The target is the cell filamentation protein Fic from Pseudomonadota.

Target sequence: MLDAVENTSVWTCRKIKAIVGLMEETINNVKAKLPKVYSRELIELLFVQPYCRIVNLVDEGIAKRQTASEYLKKLVSENILKEIEVGREKIYINIRFCEPKKLQDVKLS

Starting minibinder sequence: MSASFALFLFNLRLMDAAERPPRSDRRRESRRISRRVRRLIRRNGVRFSRRDRRNMRFQHRIFLRLTQ

Modelled complex:
């Protein structure tokens, strides 16, 4: 029992530390490239959930619908988010959260 | 534990399941993770709003669509 709880906590801490590091990198990137889009609340939302819609930004009070759409499109243009369509919905993927290890360079092998 | 942090943990574990190889194992594993995380959340007294639960179902649905 205690060993299982301890192992779960260590794994959880390692993952949290990795995601916090990715979030800090994203904060710095957005502040530099998109200062008018940047807010702490926006970046935190992107790292609470890997898939967003415009309504998520509106519900969190980050922006009204039109401005929220513009923010998401600008984040896509900087490769922070990826826009996809699933069914009839436009979904915005946090690239670094969803695919942290897929960027391994195949040429080095 | 706050609801925001619990949502983060749910989604973190969901994404960890995506890194595992066989696709049939991914679906089964994601269902196991969802049940375990829900049980942990209940034991710690965290309650999700209807909006939070709707968002959790959405995250899982999109995960399944993209990892099939």
């Amino acid at each position: 029992m205690l060993d299982a709880v301890e192992n779960t906590s260590v794994w959880t801490c390692r993952k949290i530390k990795a995601i916090v590091g990715l979030m800090e990198e994203t904060i710095n990137n957005v502040k530099a490239k998109l200062p008018k889009v940047y807010s702490r609340e926006l970046i935190e939302l992107l790292f609470v959930q890997p898939y967003c819609r415009i309504v998520n930004l509106v519900d969190e009070g980050i922006a009204k619908r039109q401005t929220a759409s513009e923010y998401l499109k600008k984040l896509v243009s900087e490769n922070i988010l990826k826009e996809i369509e699933v069914g009839r919905e436009k979904i915005y993927i946090n690239i670094r959260f969803c695919e942290p290890k897929k960027l391994q360079d195949v040429k080095l092998s | 534990m706050s609801a925001s942090f619990a949502l983060f943990l749910f989604n973190l574990r969901l994404m960890d399941a995506a890194e595992r190889p066989p696709r049939s194992d991914r679906r089964r594993e994601s269902r196991r993770i969802s049940r375990r995380v829900r049980r942990l959340i209940r034991r710690n007294g965290v309650r999700f709003s209807r909006r939070d639960r709707r968002n959790m179902r959405f995250q899982h649905r999109i995960f399944l669509r993209l990892t099939q």

All structures and binding effects described here are computed predictions, not experimental measurements.

Would the mutant with F to V at position 63 bind the target better or worse than the reference, initially the starting design?

Result: Predicted to be worse. Binder F63, in helix 3, only grazes target Y51, yet the valine mutant has no reliable bound arrangement. So faint a contact hardly explains the loss; the ring may instead support the binder's own fold.

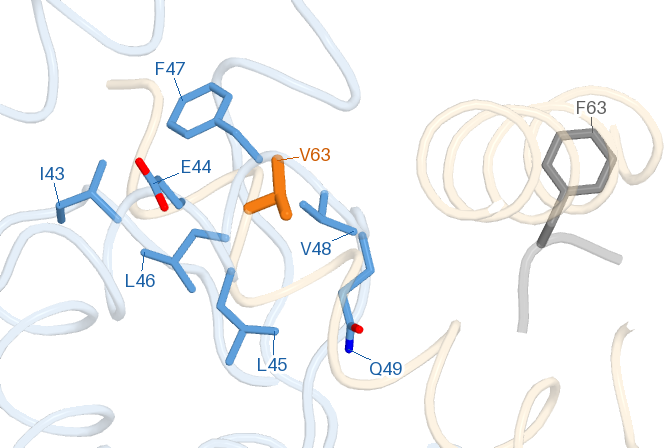
F to V at position 63, overlaid on the reference pose, with the old side chain gray, the new one orange and target residues, including F47, V48 and Q49, blue. Each close-up shows one of several predicted models, with close polar atoms joined by dashes; the description keeps to bonds found in a majority of the models.

Is R to L at position 61 better, worse or equivalent?

Result: A worse predicted binder. In helix 3, binder R61 forms a salt bridge with target E89 while lying near the like-charged target R53. Leucine carries no charge, and the mutant's placement becomes uncertain, suggesting that the attraction outweighs the repulsion.

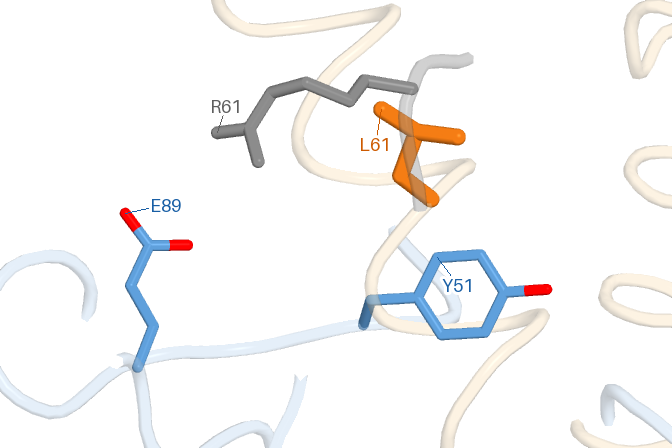
R to L at position 61, overlaid on the reference pose beside target Y51 and E89.

Which way does affinity move with F to D at position 63?

Result: Sharply downward in the prediction. The binder again gives up its light touch on target Y51 and finds no convincing fit. Both valine and aspartate remove the aromatic ring, but aspartate adds a charge, which probably suits a hydrophobic setting even less.

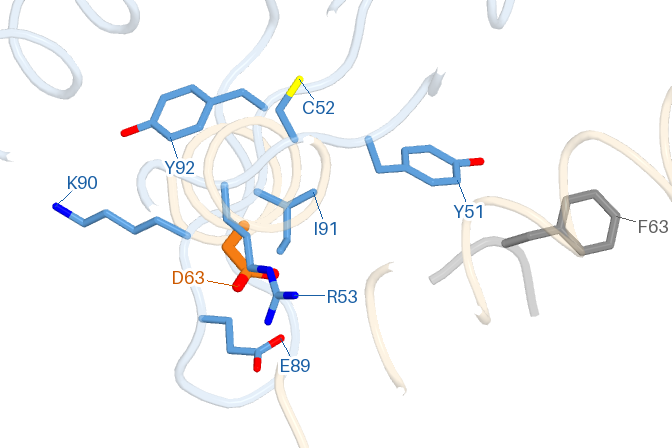
F to D at position 63, overlaid on the reference pose with target Y51, R53, E89 and I91.

Would the mutant with N to P at position 11 bind better or worse than the reference?

Result: Far worse, as modelled. Binder N11, in helix 1, hydrogen-bonds to the backbone of target V48 and rests against target P50. The mutant cannot be placed reliably. Proline cannot donate that hydrogen bond and is also likely to distort the helix.

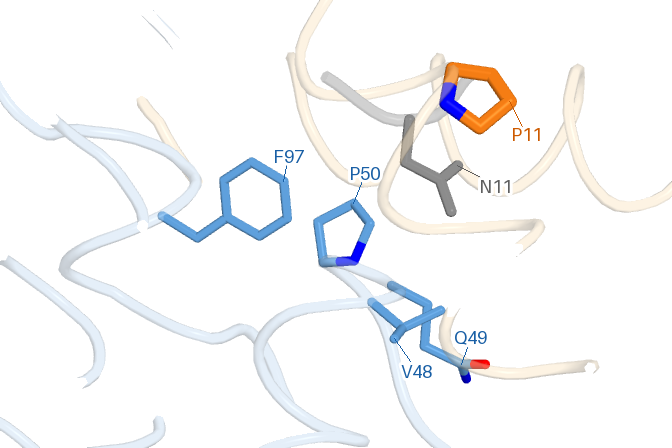
N to P at position 11, overlaid on the reference pose near target V48, P50 and F97.

Does I to Y at position 62 give a better, worse or equivalent binder?

Result: A worse binder by prediction. From helix 3, binder I62 nestles among target Y51, V86 and I91. With tyrosine the binding mode is uncertain, perhaps because a rigid ring with a polar tip fits this hydrophobic patch poorly.

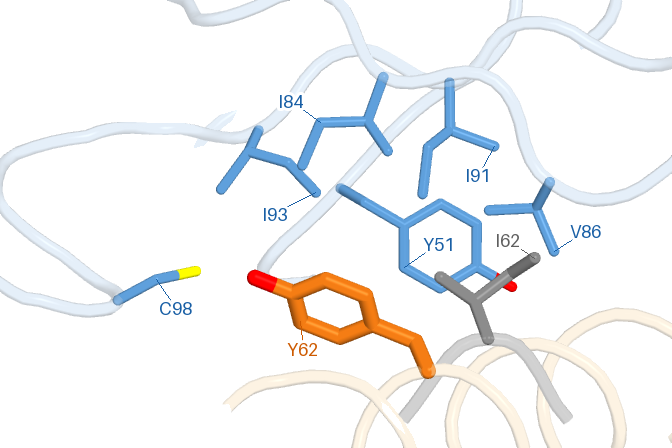
I to Y at position 62, among target Y51, I84, V86 and I91.

In which direction does A to V at position 17 move affinity?

Result: Strongly upward in the model, and this mutant becomes the reference. Neither residue at this helix 1 position keeps in contact with the target, and binder M15 loses its contact with target P50. The contacts do not explain the gain, though valine might improve packing within the binder.

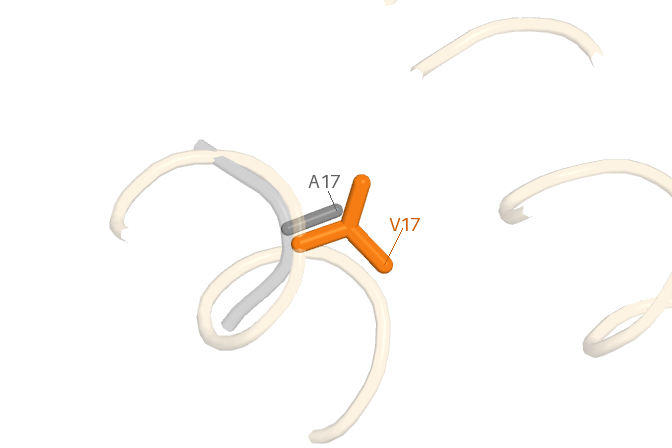
A to V at position 17, with no target residue close enough to draw.

Would N to L at position 11 strengthen or weaken binding relative to the reference?

Result: Predicted binding is much weaker. Binder N11 now lies against target P50 and F97 and still bonds to the backbone of target V48. Leucine is similar in size but nonpolar, and yields no dependable complex. Together with the proline mutant, this suggests that the hydrogen bond matters.

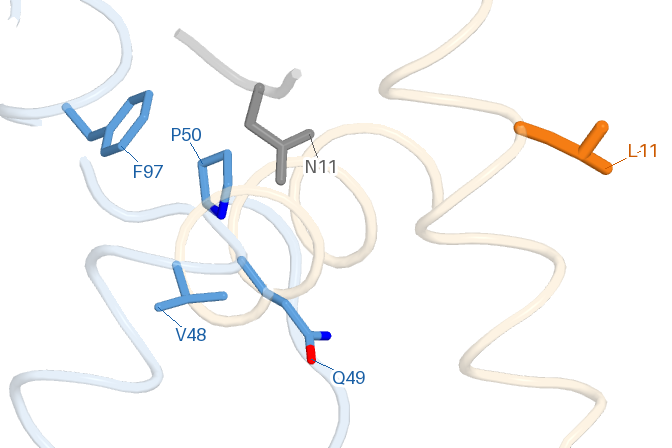
N to L at position 11, overlaid on the reference pose near target V48, P50 and F97.

How does L to M at position 12 compare: better, worse or equivalent?

Result: A far worse computed binder. Binder L12, in helix 1, sits against target K15 and I16. Methionine is also hydrophobic, yet leaves the binder's position unresolved. Its longer, flexible chain may be a poor substitute for leucine's compact, branched shape.

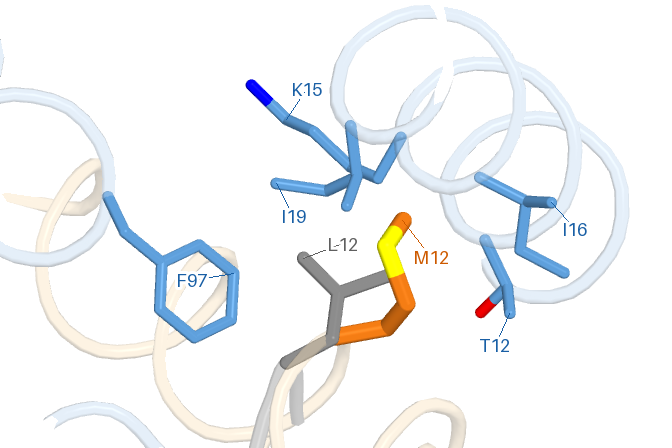
L to M at position 12, with target K15, I16, I19 and F97.

Where does affinity go with F to Y at position 58?

Result: Steeply downward, by prediction. Binder F58, in helix 3, contacts target Y51, R53 and I91. Tyrosine keeps R53 and gains a hydrogen bond to target E89, but loses Y51 and I91. The salt bridge from binder D16 to target K15 also disappears. The new bond apparently cannot repay these losses.

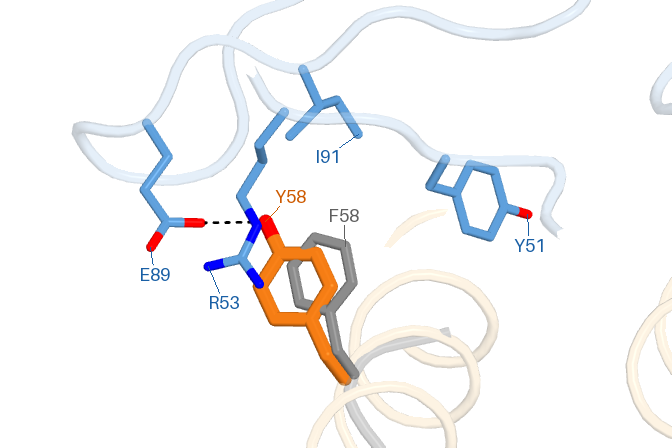
F to Y at position 58, with target Y51, R53, E89 and I91.

Would the mutant with M to L at position 15 bind better or worse than the reference?

Result: Much worse in the prediction. Binder M15 reaches from helix 1 to target Y51, F97 and C98. Leucine retains F97 and C98 but trades Y51 for target P50, suggesting that methionine's longer reach toward Y51 is valuable.

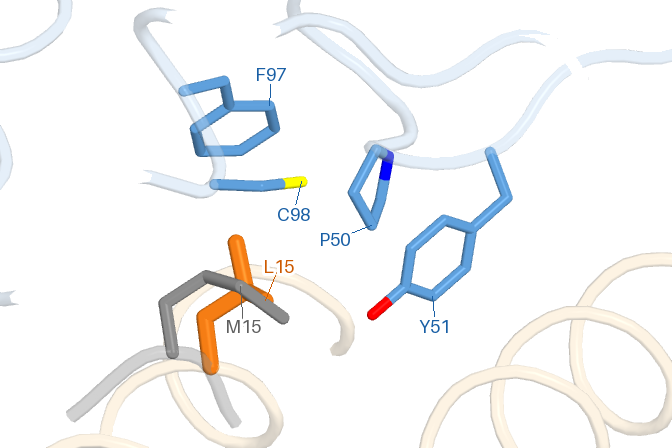
M to L at position 15, with target P50, Y51, F97 and C98.

Is the binder better, worse or equivalent with L to F at position 12?

Result: Predicted to be far worse. Where leucine lies against target K15 and I16, phenylalanine gives no trustworthy arrangement. The ring may be too bulky, and, as with methionine, hydrophobicity alone seems insufficient.

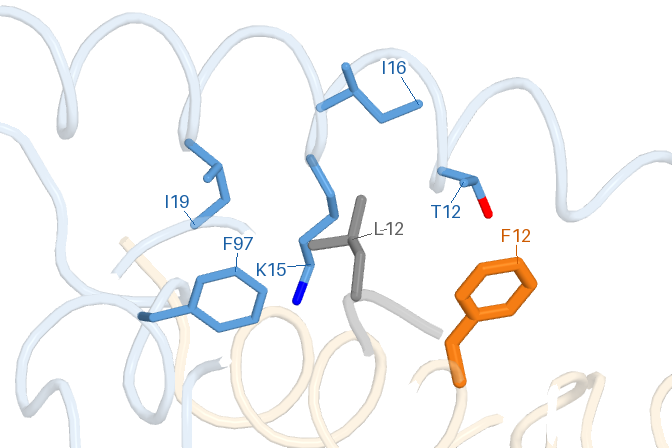
L to F at position 12, overlaid on the reference pose near target K15, I16 and I19.

Which way does R to W at position 65 shift affinity?

Result: Far downward, as computed. Binder R65, late in helix 3, leans on target V86, while the tryptophan mutant has no well-defined placement. Arginine can offer a flexible hydrocarbon stem while keeping its charge in water, which a broad, rigid ring probably cannot imitate.

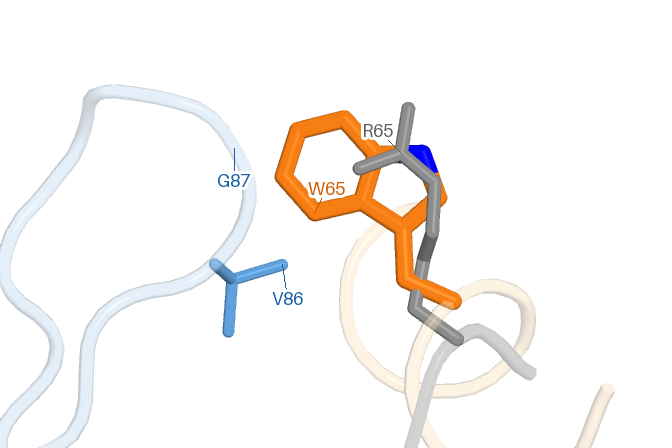
R to W at position 65, beside target V86 and G87.

Would the mutant with R to M at position 13 bind the target better or worse than the reference?

Result: Better in the model, so the reference now carries M13 along with V17. Binder R13, in helix 1, only brushes target T12 before the substitution, and methionine makes no lasting target contact. No new contact explains the gain; removing a charge from this arginine-rich binder might ease repulsion.

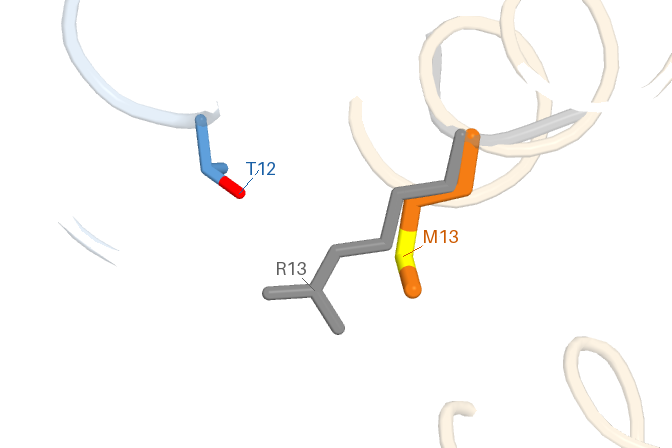
R to M at position 13, beside target T12.

Does Q to M at position 59 make a better, worse or equivalent binder?

Result: A much worse predicted binder. Binder Q59, in helix 3, fits against target Q49 and Y51 and hydrogen-bonds to the Y51 backbone. Methionine has a similar length but no amide, and the complex becomes uncertain. The backbone bond probably helps hold this helix in place.

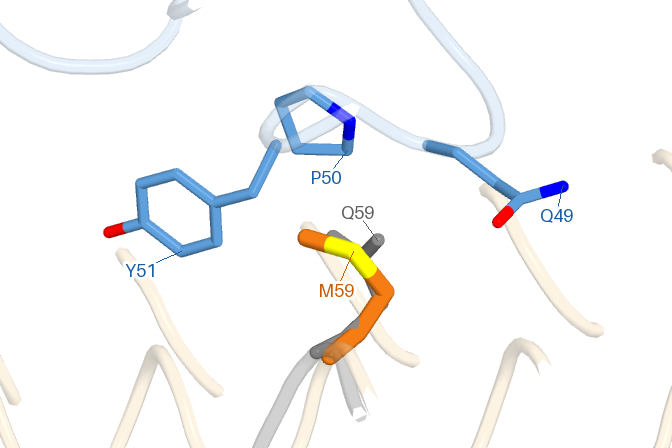
Q to M at position 59, overlaid on the reference pose with target Q49, P50 and Y51.

In which direction does affinity move with L to W at position 12?

Result: Predicted affinity falls a long way. Leucine's fit against target K15 and I16 gives way to no clear binding mode. Like methionine and phenylalanine, tryptophan extends farther than leucine, which points to limited room here.

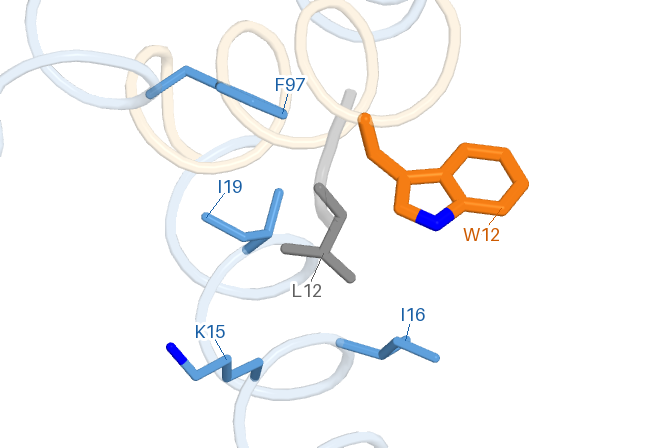
L to W at position 12, overlaid on the reference pose near target K15, I16 and F97.

Would the mutant with I to M at position 62 bind better or worse than the reference?

Result: Neither; modelled binding is about the same, and the reference keeps I62. Methionine touches the same target residues, Y51, V86 and I91. The patch seems to accept an adaptable nonpolar chain more readily than the larger tyrosine.

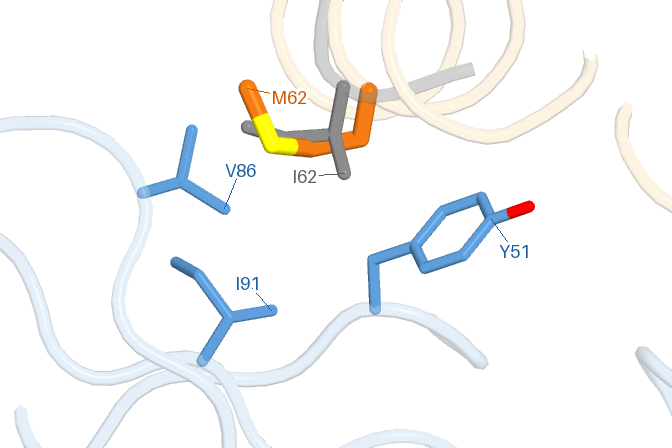
I to M at position 62, among target Y51, V86 and I91.

How does R to P at position 51 rate: better, worse or equivalent?

Result: A far worse binder in the prediction. Binder R51, early in helix 3, lies against target D59 and hydrogen-bonds to its backbone. Proline holds no stable target contact, and binder N55 switches from packing against target Q49 to hydrogen-bonding with it. Losing the hold on D59 is a likely cause, although proline may also alter the binder's backbone.

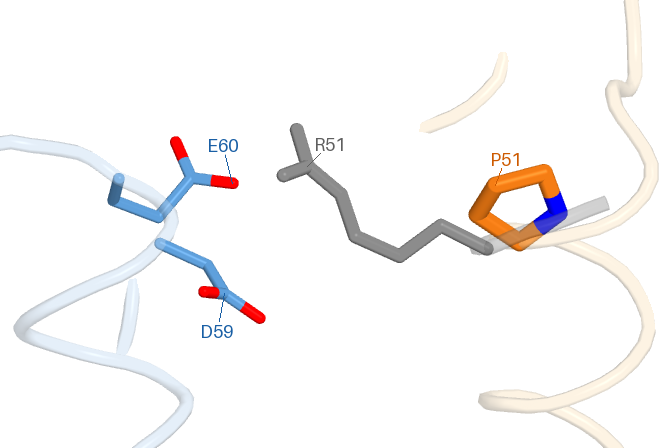
R to P at position 51, beside target D59 and E60.

Where does P to F at position 21 take affinity?

Result: Upward in the prediction, and F21 joins V17 and M13 in the reference. This binder position lies in a loop, where neither residue consistently touches the target. The contacts leave the gain unexplained; a freer backbone or new internal packing is possible.

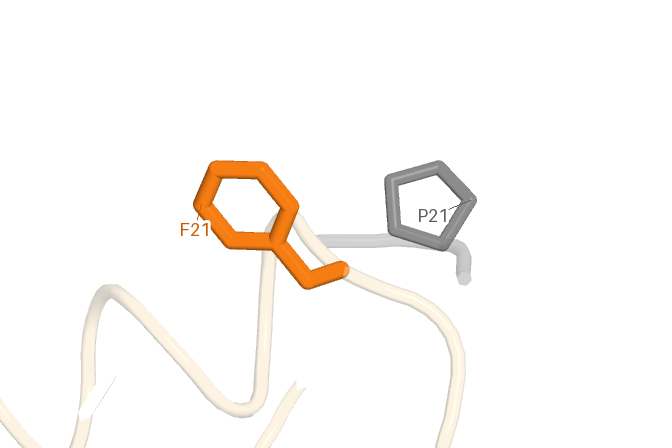
P to F at position 21, with no target residue close enough to draw.

Would L to V at position 12 give better or worse binding than the reference?

Result: Neither; predicted binding is about equal, so L12 stays. Valine keeps target K15 and I16 and adds target I19 and F97. Binder F8 also gains contact with target V48, and binder D16 a hydrogen bond to target W11. A smaller branched residue appears to fit, but extra contacts need not bring an improvement.

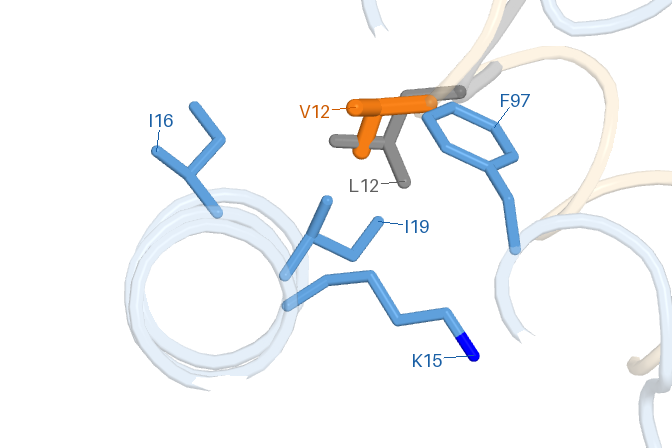
L to V at position 12, with target K15, I16, I19 and F97.

The best design overall combines A to V at position 17, R to M at position 13 and P to F at position 21. It is predicted to bind far better than the starting design, with a confidently modelled interface.

Final sequence: MSASFALFLFNLMLMDVAERFPRSDRRRESRRISRRVRRLIRRNGVRFSRRDRRNMRFQHRIFLRLTQ

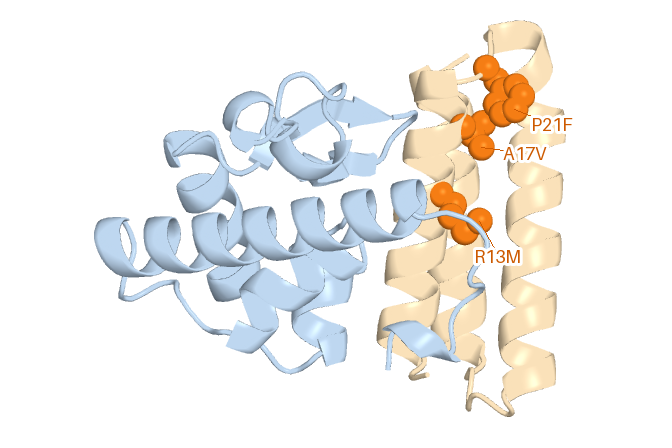
The whole final complex, with the target pale blue, the binder pale orange and the substituted side chains M13, V17 and F21 as orange spheres.

Against this target, the predictions favor preserving the contact face of binder helices 1 and 3. In helix 1, they favor asparagine at 11 to bond with the backbone of target V48, a compact branched residue (leucine or valine) at 12 against target K15 and I16, and methionine at 15 to reach target Y51, F97 and C98. Binder F8 covers target I16, I19 and F97, and binder D16 and E19 pair with target K15, though no mutant tests these three positions.

In helix 3, the predictions favor arginine at 51 for target D59, phenylalanine at 58 for target R53 and I91, glutamine at 59 for the backbone of target Y51, and isoleucine or methionine at 62 for target Y51, V86 and I91. They also favor keeping binder R61, F63 and R65, although only R65 has a steady target contact in the final complex.

The predictions disfavor removing side chains that hydrogen-bond to the target backbone, placing aromatic rings at binder positions 12, 62 or 65, adding a hydroxyl at 58, and putting proline at 11 or 51. The computed gains all come from hydrophobic residues at binder positions 13, 17 and 21, none of which stays in contact with the target, so positions outside the contact face deserve attention too.